Student: What surface does this minibinder cover on its target, 3-oxoadipate CoA-transferase?

The target sequence is MINKICESLRAAVADIEDGSVVMIGGFGNSGIPMQLIEALRLHGARELTIISNNAGTAEEGIASLLRDRLVRKMVCSFPRSSGSIWFERLYEEGKIELELVPQGTLAERIRAAGAGLGGVYTPTGYGTRLAEGKETKVINGKGYVLETAMPADVALIKAHRGDAWGNLIYNTAGRNFNPIMATAARITIAEVNAVVEVGELDPEHVVTPGIFVDRVVLQEVQQHDAA

The starting binder is MKEYKVLRDFISAKGDLILIIEDDDGLEYFALIRRDKKDPKILVIFIFAEDGDYKPAEYNDEDNDDLGAYNVDAIIAVVKSVLRR

Predicted structure:
């Protein structure tokens, strides 16, 4: 019987190697697989390339990977969130590489990888310095820039509910980059708020079919014993 | 009308000028300024923000006698002008 539910967050990330390219879902403070990121930090794989919309907030999530110097390169549309200083410290020191990608381009490059495409023509950056060194084309009187697909070794994503076959549904606000990243990595690992029985998810609401998901892990409930 | 505050400026290890900017709504901007390889008097300004993308801007640094340095105050004024557009 197919069962993609992992016993623990640690088990879910245990085989991520040094130098891996890791996509991490979320937008702003929404839809972020925070517990998987913490498990990745504790696992301690080094020299990571992180693909995400931003470089994390304060001391949590991606910012904690940066603080612990686990990241060799950030690929993002915005390398900072309010309260975070770790990317800029590393960047000033020359200890981290940066690839800045306009947000829409980042999403389309990821989607192209998930679709098995080599790239996409997008109008973003045409006629500007962003297009330097890239192929361009005029199609039906409009200019486009060729952007190459952006796959990853691993995707860490956040979903609302999942089942043992890897089918996922999302909260509306938490969807963001998670569905396209789920399709664009060799190994997709989903942190879910709840695990449900196979057959319980409304098929019309499944956003990520299980074929794209390799591992599902239930988020741990915060313990508040001393309250 | 809208006000912008430079939280920090620094030179990256690759020689780019970085400005971290906050507007009066609390949104932040990451500006990366570098000299054009073909014409070092031209500064190319890339601006990234959480809420959208900006077209690169250019600034002619013609009066700068020291191409190994940035006229940071002048560049800040240009970046603020771009953000106000």
């Amino acid at each position: 019987m197919i069962n993609k539910i992992c016993e623990s967050l640690r088990a879910a990330v245990a085989d991520i190697e040094d130098g891996s390219v890791v996509m991490i879902g979320g937008f702003g403070n929404s839809g972020i697989p925070m517990q998987l990121i913490e498990a990745l930090r504790l696992h301690g794989a080094r020299e990571l390339t992180i693909i995400s919309n931003n470089a994390g907030t304060a001391e949590e999530g991606i910012a904690s990977l940066l603080r612990d110097r686990l990241v060799r390169k950030m690929v993002c549309s915005f390398p900072r969130s309010s309260g975070s200083i770790w990317f800029e410290r590393l960047y000033e020191e020359g200890k981290i590489e940066l690839e800045l990608v306009p947000q829409g381009t980042l999403a389309e490059r990821i989607r192209a990888a998930g679709a098995g495409l080599g790239g996409v023509y997008t109008p973003t950056g045409y006629g500007t310095r962003l297009a330097e060194g890239k192929e361009t084309k005029v199609i039906n009187g409009k200019g486009y820039v060729l952007e190459t697909a952006m796959p990853a070794d691993v995707a860490l994503i956040k979903a609302h509910r999942g089942d043992a076959w890897g089918n996922l549904i999302y909260n509306t606000a938490g969807r963001n980059f998670n569905p396209i990243m789920a399709t664009a990595a060799r190994i997709t690992i989903a942190e879910v708020n709840a695990v449900v029985e196979v057959g319980e998810l409304d098929p019309e609401h499944v956003v990520t079919p299980g074929i794209f998901v390799d591992r599902v892990v239930l988020q741990e409930v915060q313990q508040h014993d001393a309250a | 009308m809208k006000e912008y505050k430079v939280l920090r400026d620094f030179i990256s290890a690759k020689g780019d000028l970085i400005l971290i900017i906050e507007d009066d709504d609390g949104l932040e901007y990451f500006a990366l300024i570098r000299r054009d390889k073909k014409d070092p008097k031209i500064l190319v300004i890339f601006i990234f923000a959480e809420d959208g993308d900006y077209k690169p801007a250019e600034y002619n640094d013609e009066d700068n006698d020291d191409l190994g340095a940035y006229n940071v105050d002048a560049i800040i004024a240009v970046v603020k002008s771009v953000l106000r557009r």

Tutor: The binder's strands lie across target helices, loops and a strand, from Tyr91 past Leu100 to Arg129. Every structure and binding verdict here comes from computation rather than measurement. Each candidate alters the template, meaning the best design so far.

Student: Would glutamine in place of binder Phe10 bind better or worse than the start?

Tutor: Far worse, by prediction. On the first strand, Phe10 rests against target Glu88, Tyr91 and Glu92. Glutamine yields no reliable binding arrangement, probably because it lacks the broad hydrophobic ring.

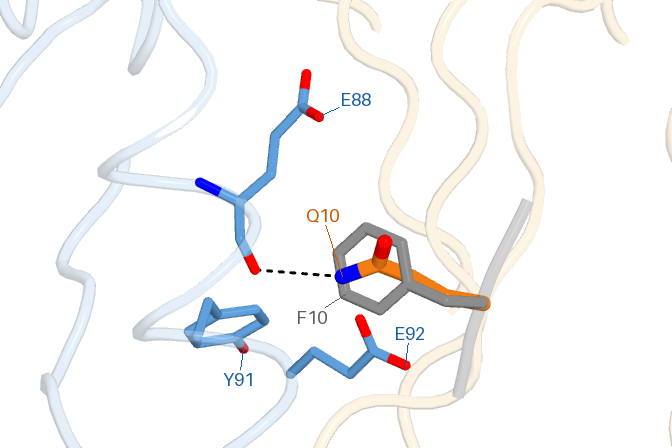
Glutamine (orange) in place of Phe10 (gray), with target Glu88, Tyr91 and Glu92 (blue). Only one of the repeated predictions is pictured each time, with dashes for its possible hydrogen bonds; the text goes by what most predictions agree on, which may be fewer bonds.

Student: Is tryptophan in place of Ser12 a gain, a loss or neutral?

Tutor: A large predicted loss. This first-strand serine touches target Tyr91. With tryptophan the binder's placement is uncertain, suggesting too little room for its bulk.

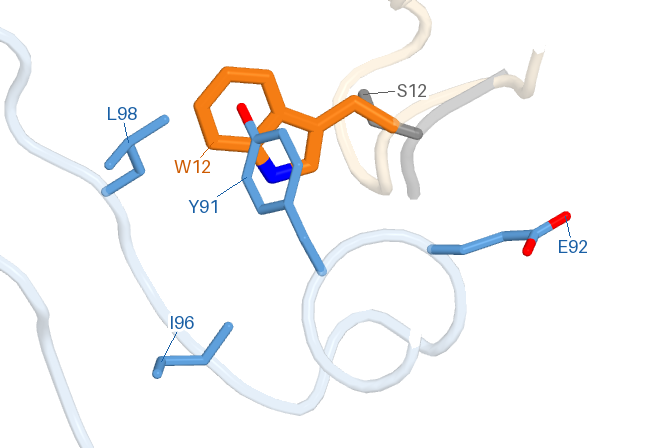
Tryptophan in place of Ser12, overlaid on the template's pose, with target Tyr91, Glu92, Ile96 and Leu98.

Student: How does tyrosine in place of Glu58 affect the favorability of binding?

Tutor: It is about the same in the model, so the template stays. The fifth-strand glutamate forms a salt bridge with target Arg129. Tyrosine instead lies against that arginine and hydrogen-bonds to its backbone, while binder Pro56 loses touch with it, apparently an even trade.

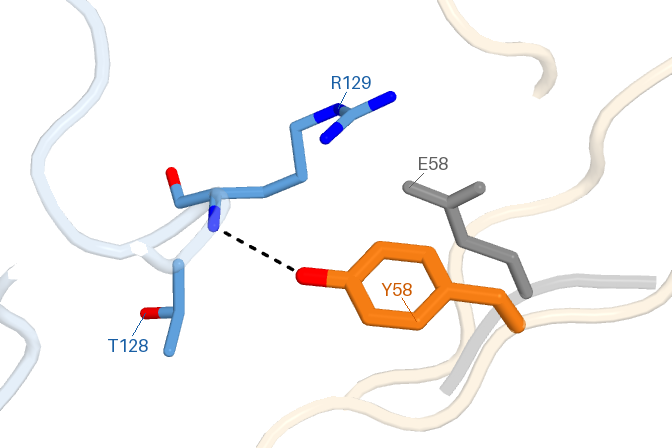
Tyrosine in place of Glu58, with target Thr128 and Arg129.

Student: What happens with asparagine in place of Phe10?

Tutor: Predicted binding deteriorates sharply, with no dependable pose. Short, polar asparagine presumably cannot cover the target helix around Tyr91 as the ring does.

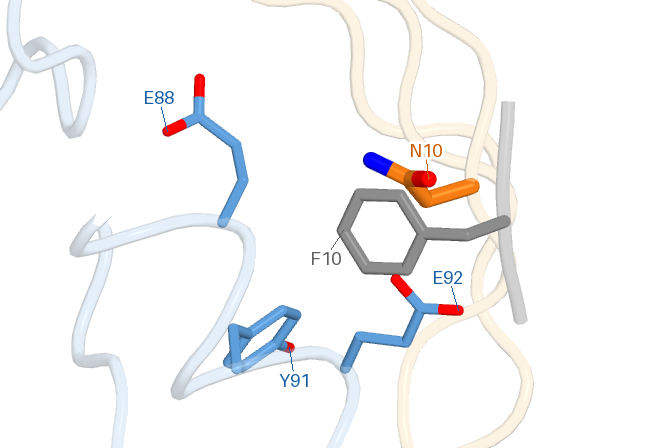
Asparagine in place of Phe10, with target Glu88, Tyr91 and Glu92.

Student: Does aspartate in place of Phe48 hurt?

Tutor: Yes, it is predicted to hurt badly. This fourth-strand ring sits on target Leu100 and Pro102. Aspartate gives no trustworthy complex, likely because burying a charge against nonpolar groups is costly.

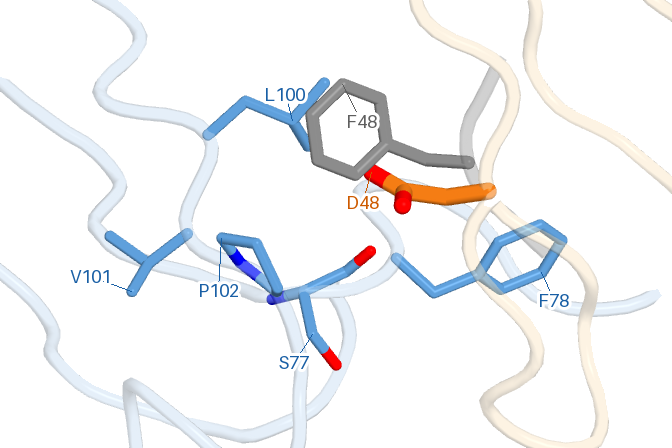
Aspartate in place of Phe48, with target Phe78, Leu100 and Pro102.

Student: Would a candidate with histidine in place of Phe10 outcompete the template?

Tutor: No, it is expected to lose heavily, and its docking is unresolved. A smaller, more polar ring seems unable to match phenylalanine against target Tyr91.

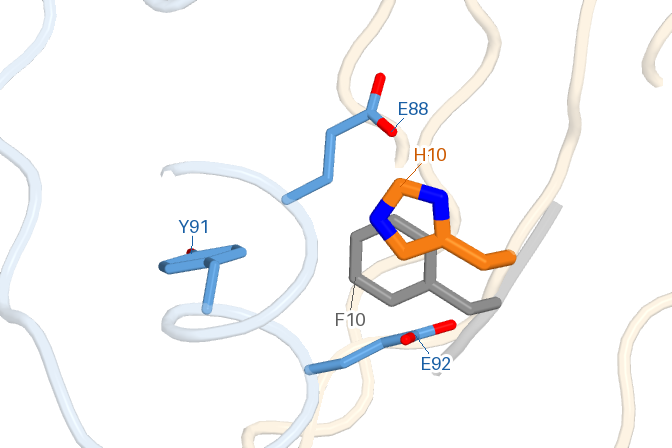
Histidine in place of Phe10, with target Glu88, Tyr91 and Glu92.

Student: Is isoleucine in place of Phe48 better or worse?

Tutor: Worse, as modelled. Isoleucine keeps target Leu100 and reaches Ser77 and Phe78 but loses Pro102, while surrounding contacts shift. Hydrophobicity alone appears insufficient.

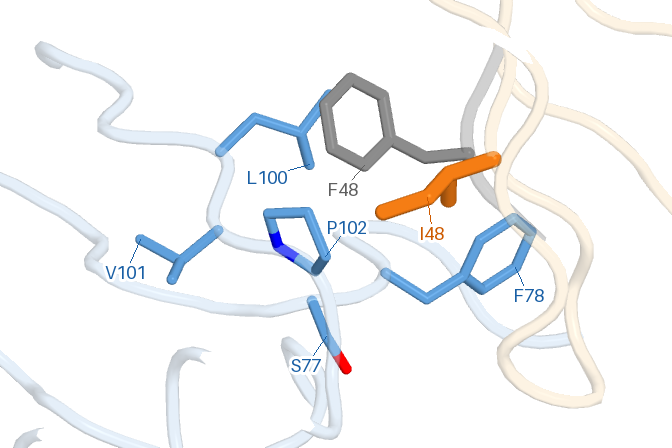
Isoleucine in place of Phe48, with target Ser77, Phe78, Leu100 and Pro102.

Student: How would you label leucine in place of Phe48?

Tutor: A predicted loss. Leucine touches target Ser77 and Leu100 but also misses Pro102. The candidate trails despite a new hydrogen bond from binder Asp16 to target Tyr91, so the ring's reach probably matters.

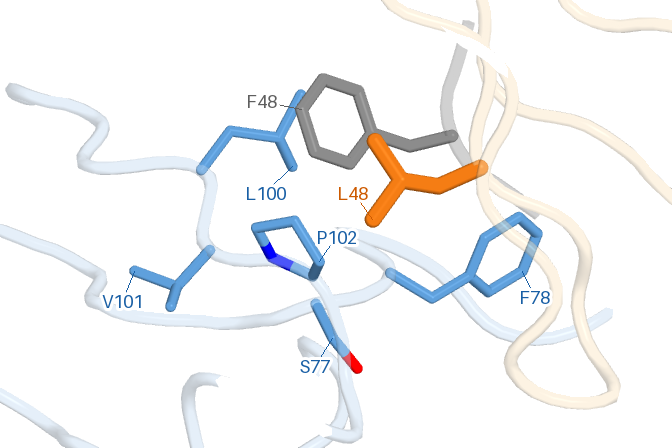
Leucine in place of Phe48, with target Ser77, Leu100 and Pro102.

Student: How does arginine in place of Ala13 affect binding?

Tutor: Computed favorability holds level, so alanine stays. This loop alanine only grazes the target. Arginine meets target Gly94 and hydrogen-bonds to the Glu93 backbone, but binder Phe10 loses target Glu88, perhaps offsetting those additions.

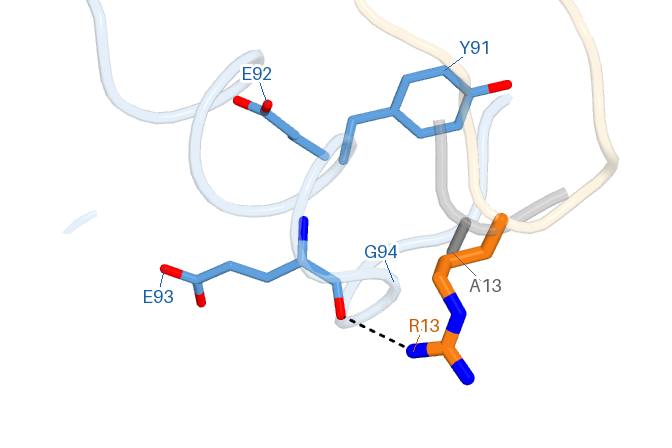
Arginine in place of Ala13, with target Tyr91, Glu92, Glu93 and Gly94.

Student: What happens when the binder carries arginine in place of Ile18?

Tutor: Modelled binding falls steeply. On the second strand, Ile18 leans on target Tyr91. Arginine leaves the pose uncertain, its long, charged side chain plausibly fitting poorly there.

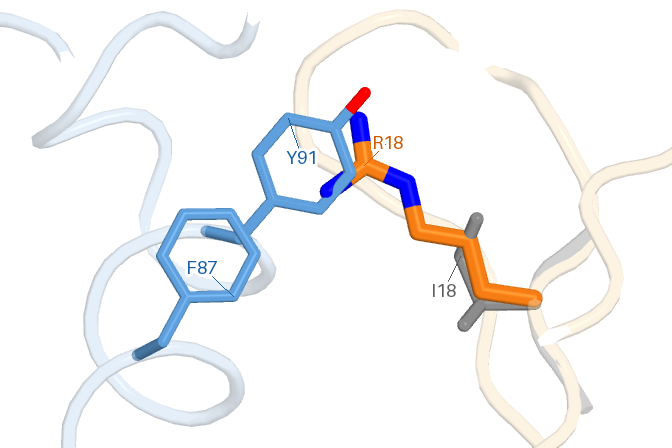
Arginine in place of Ile18, overlaid on the template's pose, with target Phe87 and Tyr91.

Student: Does leucine in place of Ile18 hurt?

Tutor: Yes, severely by prediction, with no reliable arrangement against target Tyr91. Leucine matches isoleucine in size and greasiness, which points to the position of the branch.

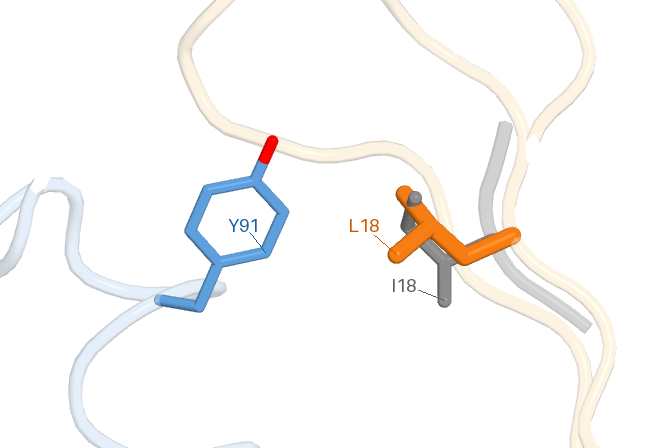
Leucine in place of Ile18, with target Tyr91.

Student: Would methionine in place of Ile18 beat the template?

Tutor: No, it is expected to trail far behind, again without a settled pose. All three replacements lack isoleucine's branch beside the backbone, which may brace the strand and shape the fit to target Tyr91.

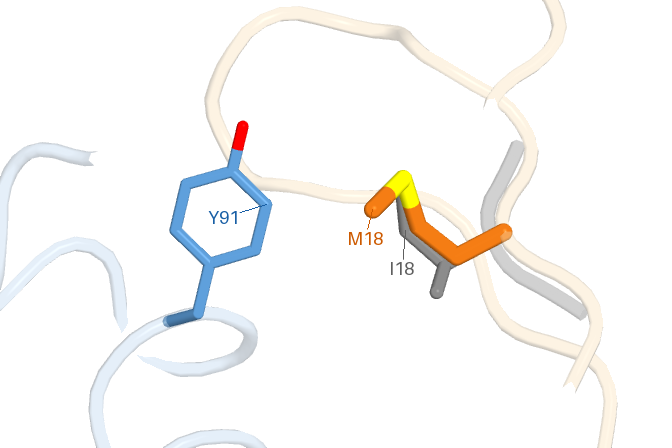
Methionine in place of Ile18, with target Tyr91.

Student: Would asparagine in place of Phe30 bind better or worse?

Tutor: Far worse, in the prediction. This third-strand ring nestles among target Phe78, Pro79, Phe87, Tyr91, Leu98 and Leu100. Asparagine produces no convincing complex, presumably leaving that hydrophobic pocket unfilled.

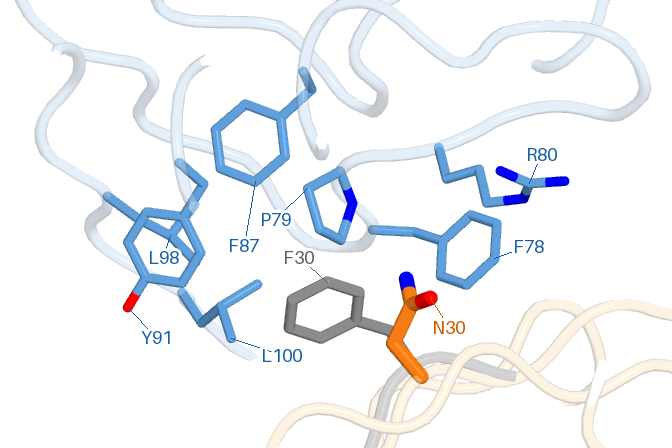
Asparagine in place of Phe30, overlaid on the template's pose, with target Phe78, Pro79, Phe87, Tyr91, Leu98 and Leu100.

Student: Gain, loss or neutral for tyrosine in place of Ala49?

Tutor: Neutral, as computed, so the start remains the template. Either residue at this fourth-strand position merely skims the target near Phe78. Binder Gly52 and Tyr54 gain contacts while Asp53 and Pro56 lose some, seemingly cancelling out.

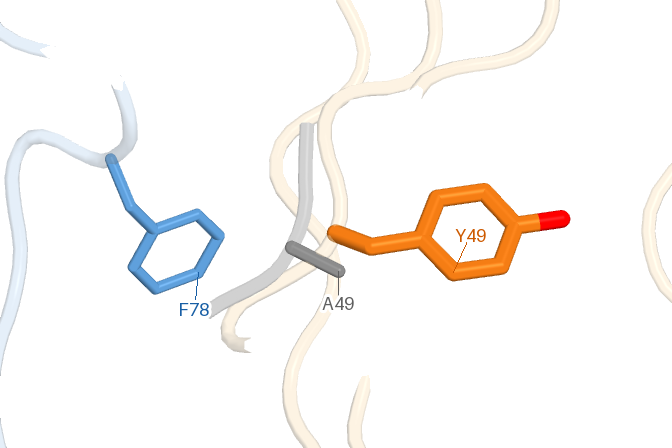
Tyrosine in place of Ala49, with target Phe78.

Student: How does asparagine in place of Asp51 affect favorability?

Tutor: It goes up in the prediction, and this candidate becomes the template. The loop aspartate has no steady target contact, and asparagine only brushes target Gln103. Binder Tyr54 gains target Pro102 and Leu130, while binder Asp53 releases Pro102 and Gln103. These contacts do not clearly explain the gain; removing a charge between binder Glu50 and Asp53 may let the loop settle.

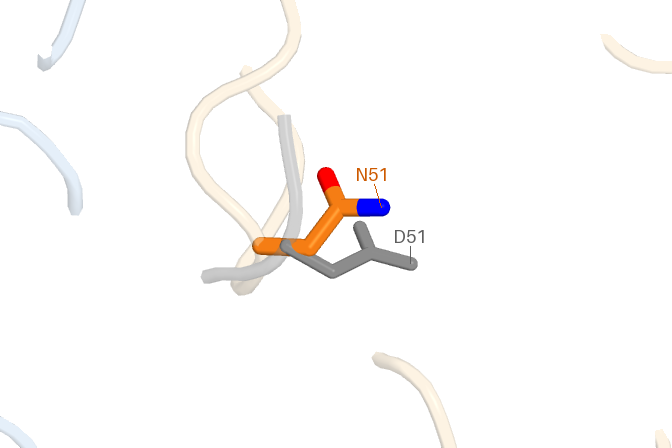
Asparagine in place of Asp51, with no target residue near enough to draw.

Student: What happens with glutamine in place of Phe46?

Tutor: Predicted binding improves, and the substitution joins Asn51 in the template. On the fourth strand, phenylalanine touches target Arg129 and Leu130, whereas glutamine keeps only Leu130. Binder Asp36 and Ile42 now press against Arg129, and binder Val44 reaches Leu130 as Tyr54 leaves it. Removing the ring may let its neighbors close in.

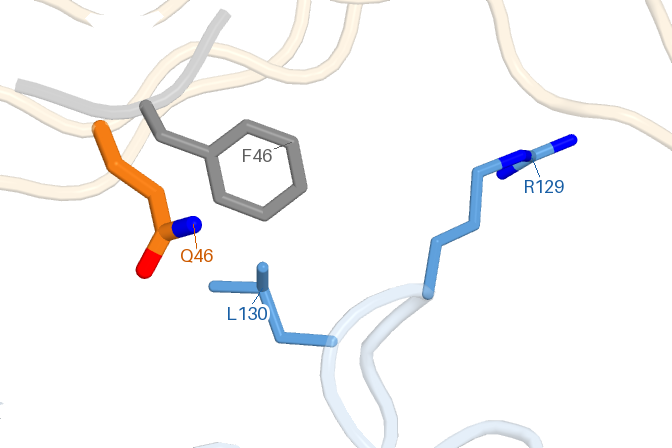
Glutamine in place of Phe46, with target Arg129 and Leu130.

Student: Does tyrosine in place of Ile42 hurt?

Tutor: No, modelled binding is essentially unchanged, and isoleucine stays. Both lie against target Arg129 from the fourth strand, so the ring appears to add nothing.

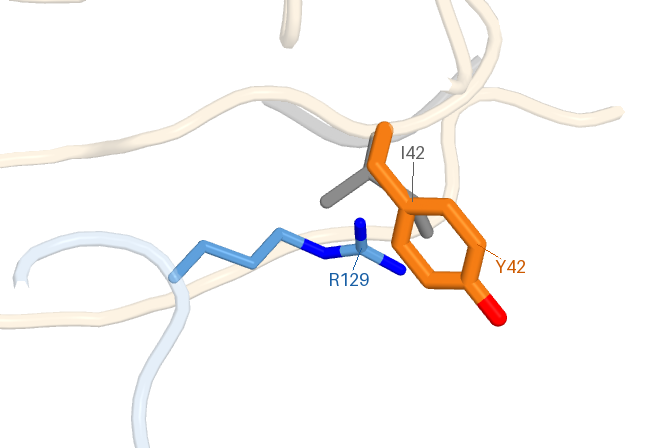
Tyrosine in place of Ile42, with target Arg129.

Student: Would arginine in place of Tyr54 outcompete the template?

Tutor: No, it is predicted to lose. The fifth-strand tyrosine spans target Pro102 and Thr124, while arginine keeps only Pro102, and binder Val44 loses target Leu130. New contacts from binder Phe30 and Gly52 apparently fail to compensate.

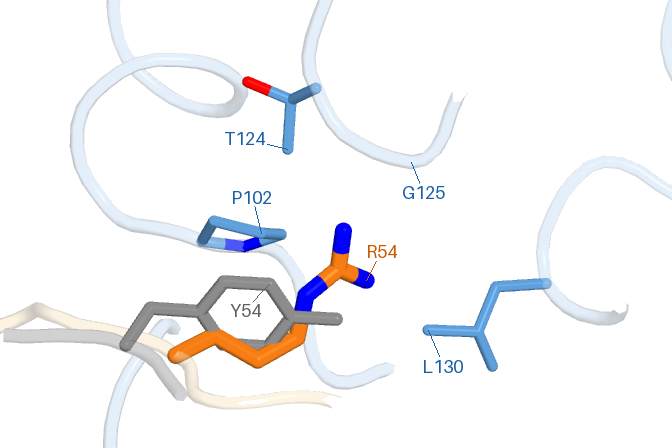
Arginine in place of Tyr54, with target Pro102, Thr124, Gly125 and Leu130.

Student: Which design ranks highest overall?

Tutor: The one with asparagine in place of Asp51 and glutamine in place of Phe46, predicted to bind far better than the start.

Its sequence is MKEYKVLRDFISAKGDLILIIEDDDGLEYFALIRRDKKDPKILVIQIFAENGDYKPAEYNDEDNDDLGAYNVDAIIAVVKSVLRR

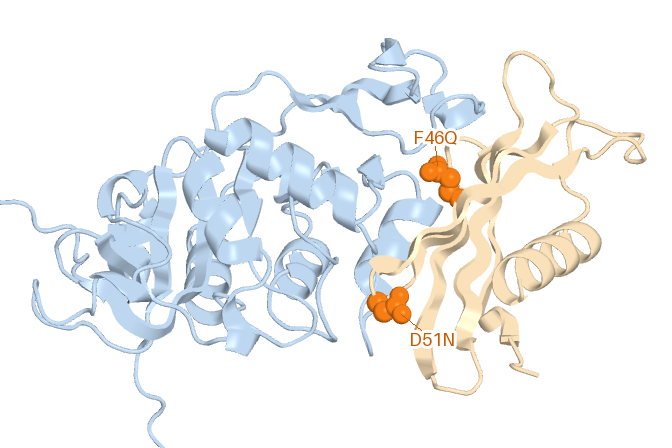
The whole final complex, with the target pale blue, the binder pale orange, and Gln46 and Asn51 as orange spheres.

Student: What does this target want from a binder?

Tutor: The predictions favor a closely fitted hydrophobic center: binder Phe10 and Ile18 against target Tyr91, with a small Ser12 alongside, binder Phe30 in the pocket, and binder Phe48 across target Leu100 and Pro102. Around it, binder Tyr54 covers target Pro102 and Thr124, and salt bridges link binder Arg8 to target Glu88 and Glu92, binder Glu28 to target Arg80, and binder Asp36, Asp39 and Glu58 to target Arg129.

They also favor uncharged amides at binder positions 46 and 51, while the larger side chains tried at 13, 42, 49 and 58 make little difference. They argue against polar replacements for the central phenylalanines, bulk at 12, arginine at 54, and even conservative hydrophobic substitutions at 18 and 48.